# Tuning a nanobody against a perlucin-like protein

The starting design is a 118-residue nanobody that rests all three of its binding loops, CDR1 to CDR3, on a perlucin-like protein from abalone (Haliotis). All structures and binding effects described here are predicted by computation, and none has been measured.

Target sequence: MFSLKVLVIMCSMFGTAVGECPSGYLRHEESCYALIYIKASWAEAAVYCQAVGAHLAYVETASEQNFLEGLLGRSSSSLSTGYVWLGAIEYLVRGEWQWGFKGGKVVQTWWNPGSPEYISKNGERQACLTLTRSLGFKWNDEFCDVRHNFICETDAAEPGSLVG

Starting nanobody: EVQLVESGGGLVQAGGSLRLSCAASGFTFKYALMGWYRQAPGKQRVVVASILLEFLTDYPDSVKGRFTISRDNAKNTVYLQMNSLKPEDTAVYYCAKYDLGSVDPKHWGQGTQVTVSS

Residues are numbered sequentially along each chain, without an antibody numbering scheme. In CDR1, Y31 lies against target V52, and L33 against target I38. In CDR2, L52, L53, F55 and L56 together cover target I38, A40, E44 and Y48, while the T57 backbone hydrogen-bonds to target R147. In CDR3, L100 meets target Y25, A34 and I36, and V103 meets target Y37 and S78.

Each step makes a mutation in the template, the best nanobody so far.

## Step 1: I51K

I51K in CDR2: keep or toss, binding-wise?

Prediction: Toss; binding worsens.

I51 only grazes target I38, yet with lysine here the nanobody cannot be placed reliably on the target. So marginal a contact explains little. Isoleucine may instead support the loop from within, a job that suits a charged side chain poorly. The template keeps I51.

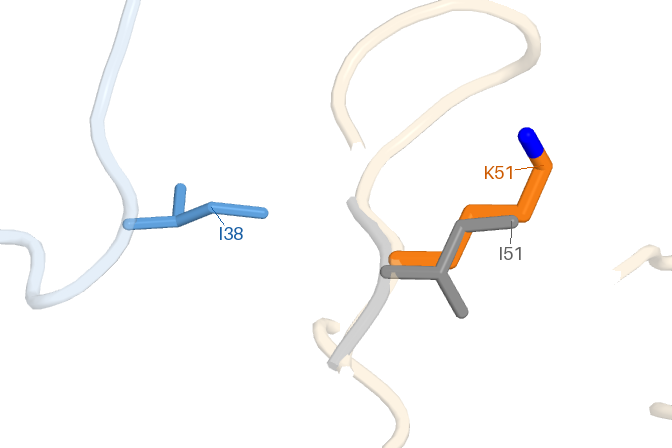
I51K beside target I38, with the old side chain in gray, the new one in orange and the target in blue. The close-ups each come from a single predicted structure, whose polar contacts are dashed; the text follows the consensus of the predictions, so the two can differ.

## Step 2: L52Y

Would L52Y in CDR2 help or hurt the interaction with the target?

Prediction: Hurt.

L52 nestles against I38 in a target loop and Y48 in a target helix. The tyrosine variant has no dependable binding position, so its contacts are unknown. A rigid ring with a polar tip may be too much for a space that leucine fits. L52 stays.

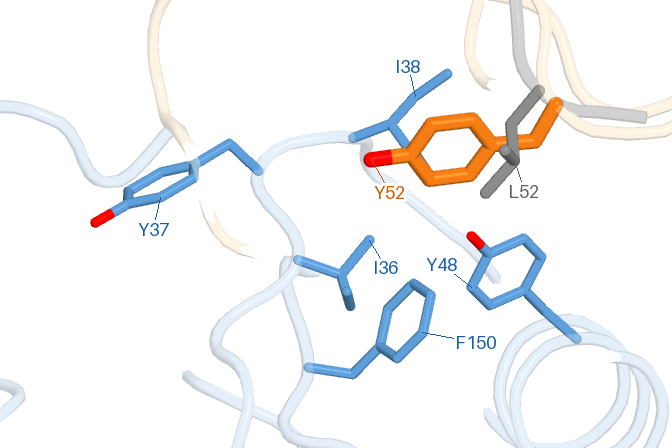
L52Y with target I36, Y37, I38, Y48 and F150.

## Step 3: D58Y

Does the D58Y variant represent an improvement in binding to the target?

Prediction: No, a regression.

D58, in CDR2, lightly touches target I38 and K39, and with tyrosine the arrangement of the complex becomes uncertain. The mutation removes a negative charge near the target's lysine, so lost attraction is a plausible cause, as is added bulk. The template is unchanged.

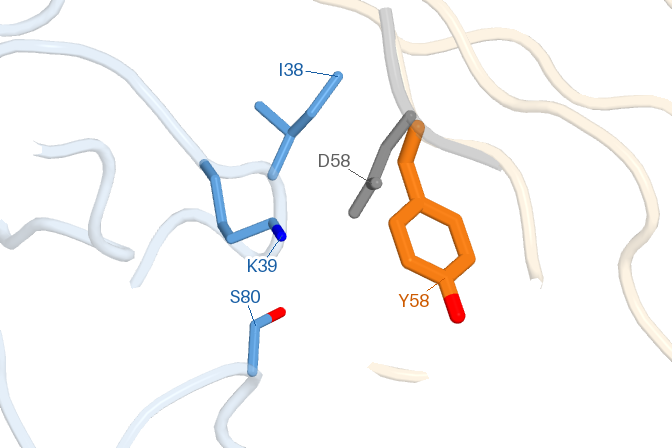
D58Y laid onto the earlier design's pose, with target I38, K39 and S80.

## Step 4: L100V

With L100V in CDR3, does the binder become less sticky toward the target?

Prediction: No, it becomes much stickier.

Leucine reaches target Y25 and the strand residues A34 and I36. Valine, one carbon smaller, sits against the target loop at G24 and Y25 and gives up the strand contacts. A shorter hydrophobic side chain may let CDR3 settle more comfortably. V100 joins the template.

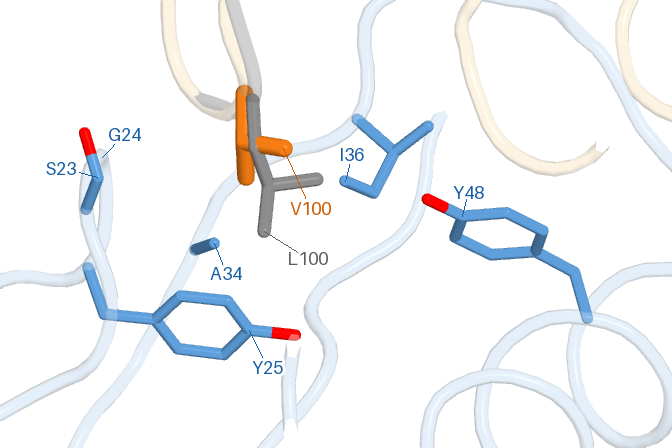
L100V with target S23, G24, Y25, A34, I36 and Y48.

## Step 5: V103I

Would the V103I variant be a stronger or a weaker candidate for binding the target?

Prediction: Much weaker, it seems.

At this CDR3 position, both valine and isoleucine lean on target Y37 and S78, so a change of partners cannot explain the drop. Isoleucine's extra carbon may crowd an already close fit. The mutation is dropped.

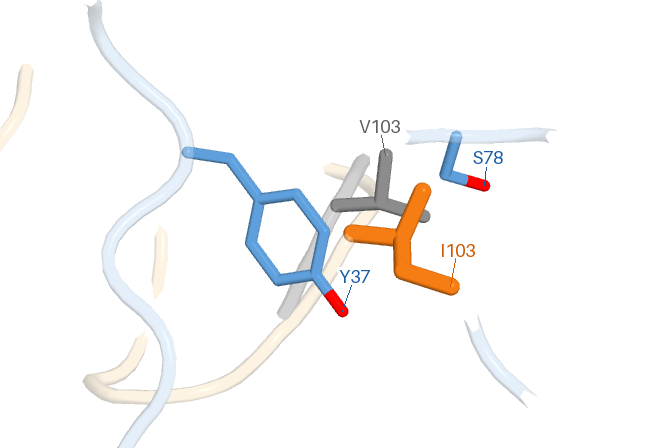
V103I with target Y37 and S78.

## Step 6: S102P

S102P in CDR3: keep or toss, as far as binding goes?

Prediction: Toss; binding worsens sharply.

S102 just brushes target Y37, but the proline variant yields no trustworthy placement on the target. Proline restricts the backbone and removes its amide hydrogen, which may disturb the shape CDR3 needs at this point. The template retains serine.

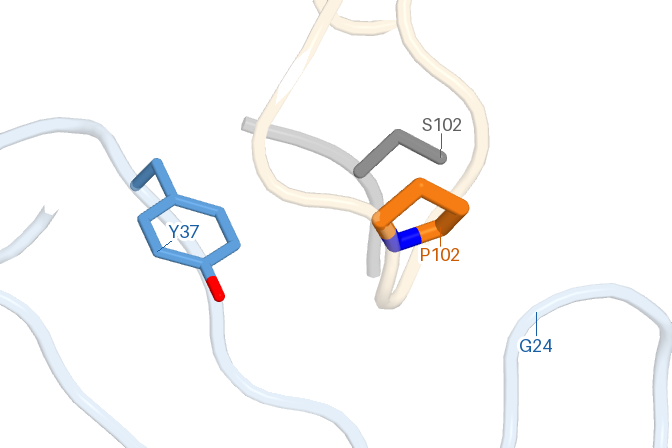
S102P with target G24 and Y37.

## Step 7: V103P

Would V103P help or hurt the interaction with the target?

Prediction: Help, and by a lot.

Proline rests on target Y37 and S78 just as valine does, so the contacts alone do not account for the gain. Valine and isoleucine both branch next to the backbone, and removing that branch may relieve crowding or allow a better turn in CDR3. P103 joins V100 in the template.

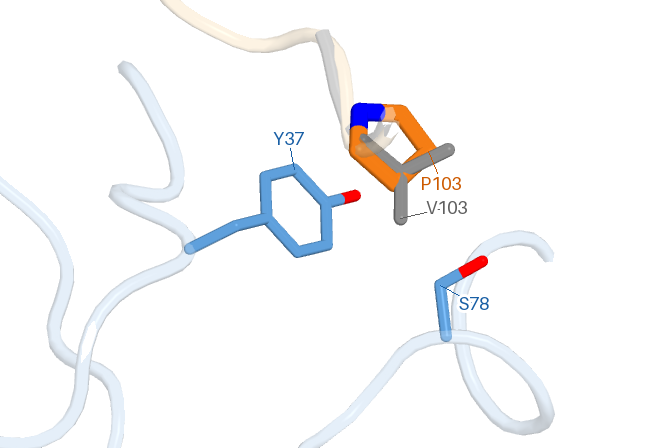
V103P with target Y37 and S78.

## Step 8: S102W

Does S102W improve binding to the target?

Prediction: No; binding is neither clearly better nor clearly worse.

Despite its large aromatic rings, tryptophan makes only the same glancing contact with target Y37 as serine. The side chain probably points largely away from the interface, where size gains and costs little. S102 stays.

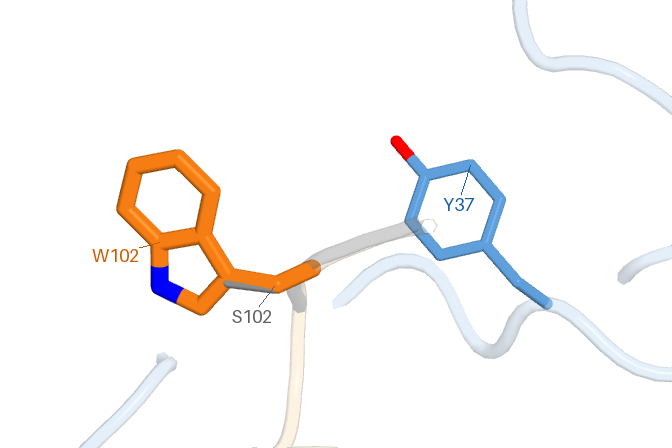
S102W with target Y37.

## Step 9: S102R

With S102R, does the binder become less sticky toward the target?

Prediction: No, it is about equally sticky.

Arginine brings length and a positive charge, yet like serine it merely skims target Y37. It forms no salt bridge with the target, which fits the idea of an exposed position. The template is unchanged.

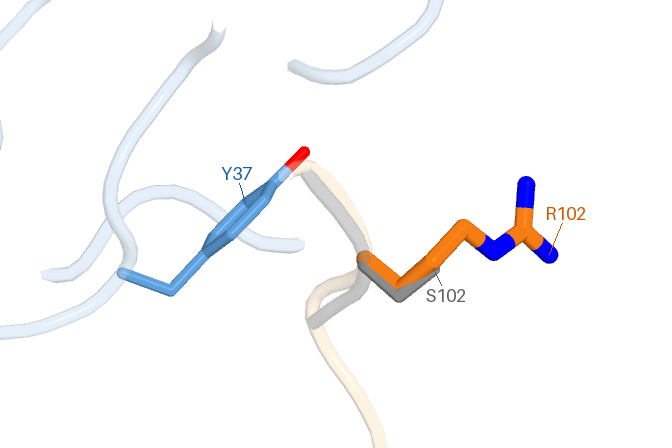
S102R with target Y37.

## Step 10: G101W

Would G101W in CDR3 make a stronger or a weaker candidate for binding?

Prediction: Far weaker, it seems.

Glycine lightly touches target G24, L35 and Y37. Tryptophan presses against target L26, Y33, A34, L35 and L71, hydrogen-bonds to the Y33 backbone, and forms a backbone-to-backbone hydrogen bond with L35. Elsewhere, the binder's Y31 backbone gains a hydrogen bond to target Y48, while binder L33 and V100 pick up target Y37 and A34, respectively.

These added contacts do not explain the loss. Making room for tryptophan may strain a loop that relies on glycine's small size and flexibility. G101 stays.

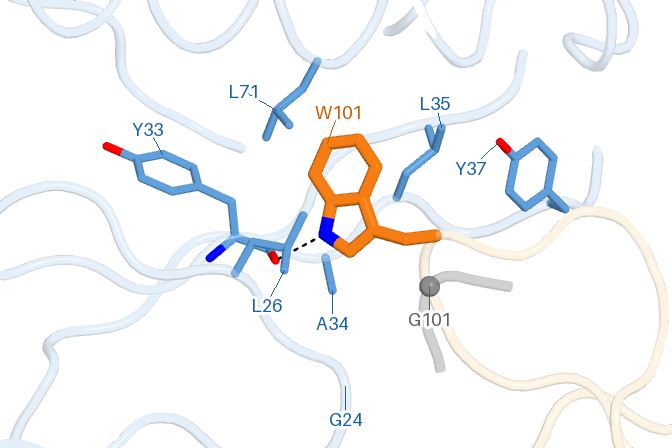
G101W with target G24, L26, Y33, A34, L35, Y37 and L71.

## Step 11: S102A

S102A: keep or toss, binding-wise?

Prediction: Either. Binding is essentially unaffected.

Alanine lacks serine's hydroxyl but keeps its faint contact with target Y37, so the hydroxyl appears dispensable. Of the replacements tried here, only proline does harm, which suggests that the backbone matters more than the side chain. The template keeps S102.

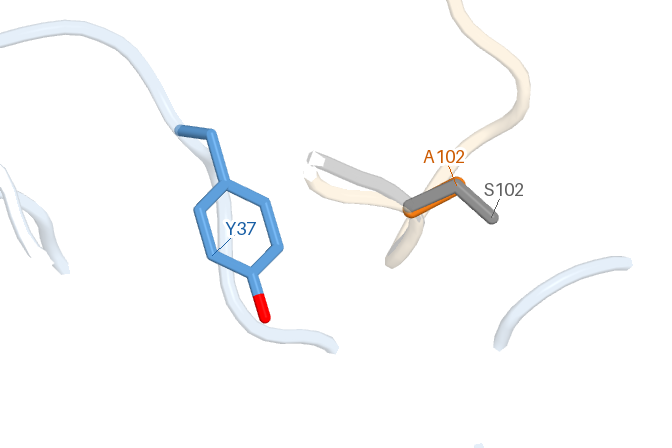
S102A with target Y37.

## Step 12: P103A

Would P103A help or hurt the interaction with the target?

Prediction: Neither, really.

Alanine keeps proline's contact with target Y37 and loses the one with S78. Neither the S78 contact nor proline's ring therefore seems essential. What alanine and proline share is compactness without the branch of valine and isoleucine, and that may be what counts. P103 remains.

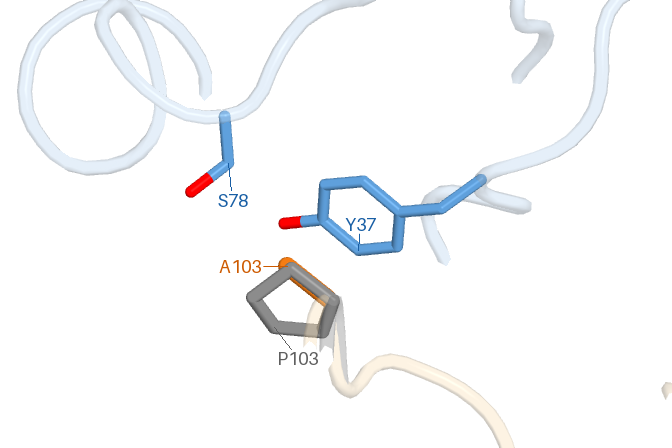
P103A with target Y37 and S78.

## Step 13: L52R

Is the L52R variant an improvement in binding to the target?

Prediction: No, a large regression.

Arginine lies against target I38 and Y48, as leucine does, but brings a charge into a largely nonpolar patch, where shedding water is probably costly. Together with L52Y, this suggests that the site disfavors larger, more polar side chains. L52 stays.

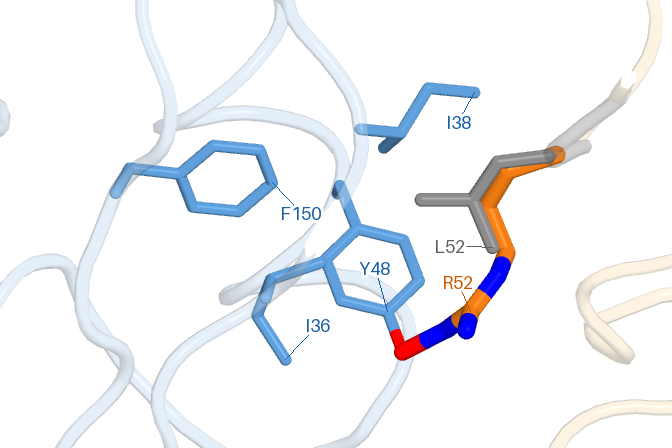
L52R with target I36, I38, Y48 and F150.

## Step 14: L56I

With L56I in CDR2, does the binder become less sticky toward the target?

Prediction: No, it becomes stickier.

Leucine contacts target A40 and E44. Isoleucine keeps both and adds target I38. The two side chains are the same size, so the shifted branch probably helps by fitting this nonpolar spot more closely. I56 enters the template.

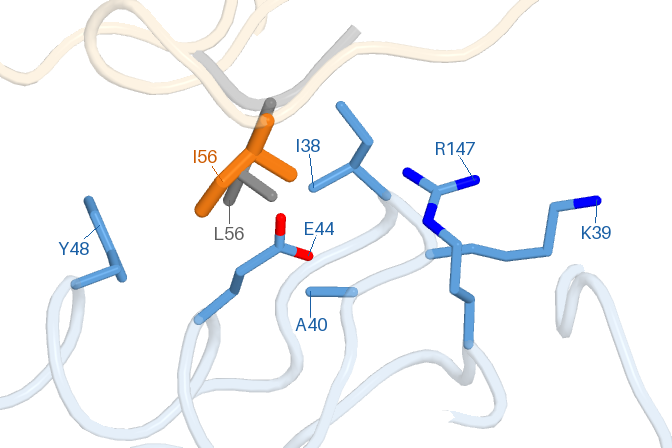
L56I with target I38, K39, A40, E44, Y48 and R147.

## Step 15: I56H

Would the I56H variant be a stronger or a weaker candidate for binding the target?

Prediction: Weaker, it seems.

Histidine gives up isoleucine's packing against target I38, A40 and E44 and only grazes R147. Its neighbors shift too: binder L52 trades target I38 for F150, and binder T57 loses its backbone hydrogen bond to target R147. Binder L33 and L53 gain target Y48 and V47, respectively, apparently without making up the difference. A flat, polar ring seems a poor match here, and I56 stays.

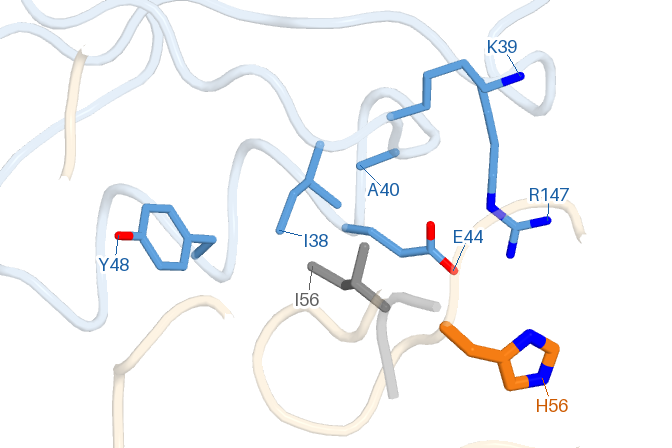
I56H with target I38, K39, A40, E44, Y48 and R147.

## What this target wants from a binder

The best design overall carries L56I, L100V and V103P. It is predicted to bind far better than the starting nanobody, and its interface is modelled with confidence.

Final nanobody: EVQLVESGGGLVQAGGSLRLSCAASGFTFKYALMGWYRQAPGKQRVVVASILLEFITDYPDSVKGRFTISRDNAKNTVYLQMNSLKPEDTAVYYCAKYDVGSPDPKHWGQGTQVTVSS

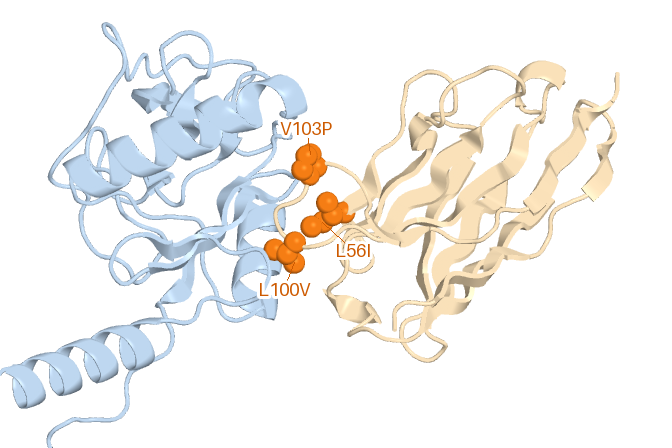
The whole final complex, with the target in pale blue, the binder in pale orange and the side chains from L56I, L100V and V103P as orange spheres.

The predictions favor hydrophobic cover over target I38 and the nearby helix. Binder L33, L52 and I56 converge on I38, while binder Y31, L53 and F55 line the helix at target E44, V47, Y48, A51 and V52. Polar contacts border this patch. In the final design, binder D58 rests on target I38 and forms salt bridges with K39 and R147, and the binder's T57 backbone also holds R147.

In CDR3, they favor compact residues: valine at 100 against target G24 and Y25, glycine at 101, and proline or alanine at 103 against target Y37. Position 102 accepts small, aromatic or positively charged side chains.

They disfavor lysine at binder position 51, larger or more polar residues at 52, histidine at 56 and tyrosine in place of the acid at 58. In CDR3, they argue against leucine at 100, tryptophan at 101, proline at 102, and valine or isoleucine at 103.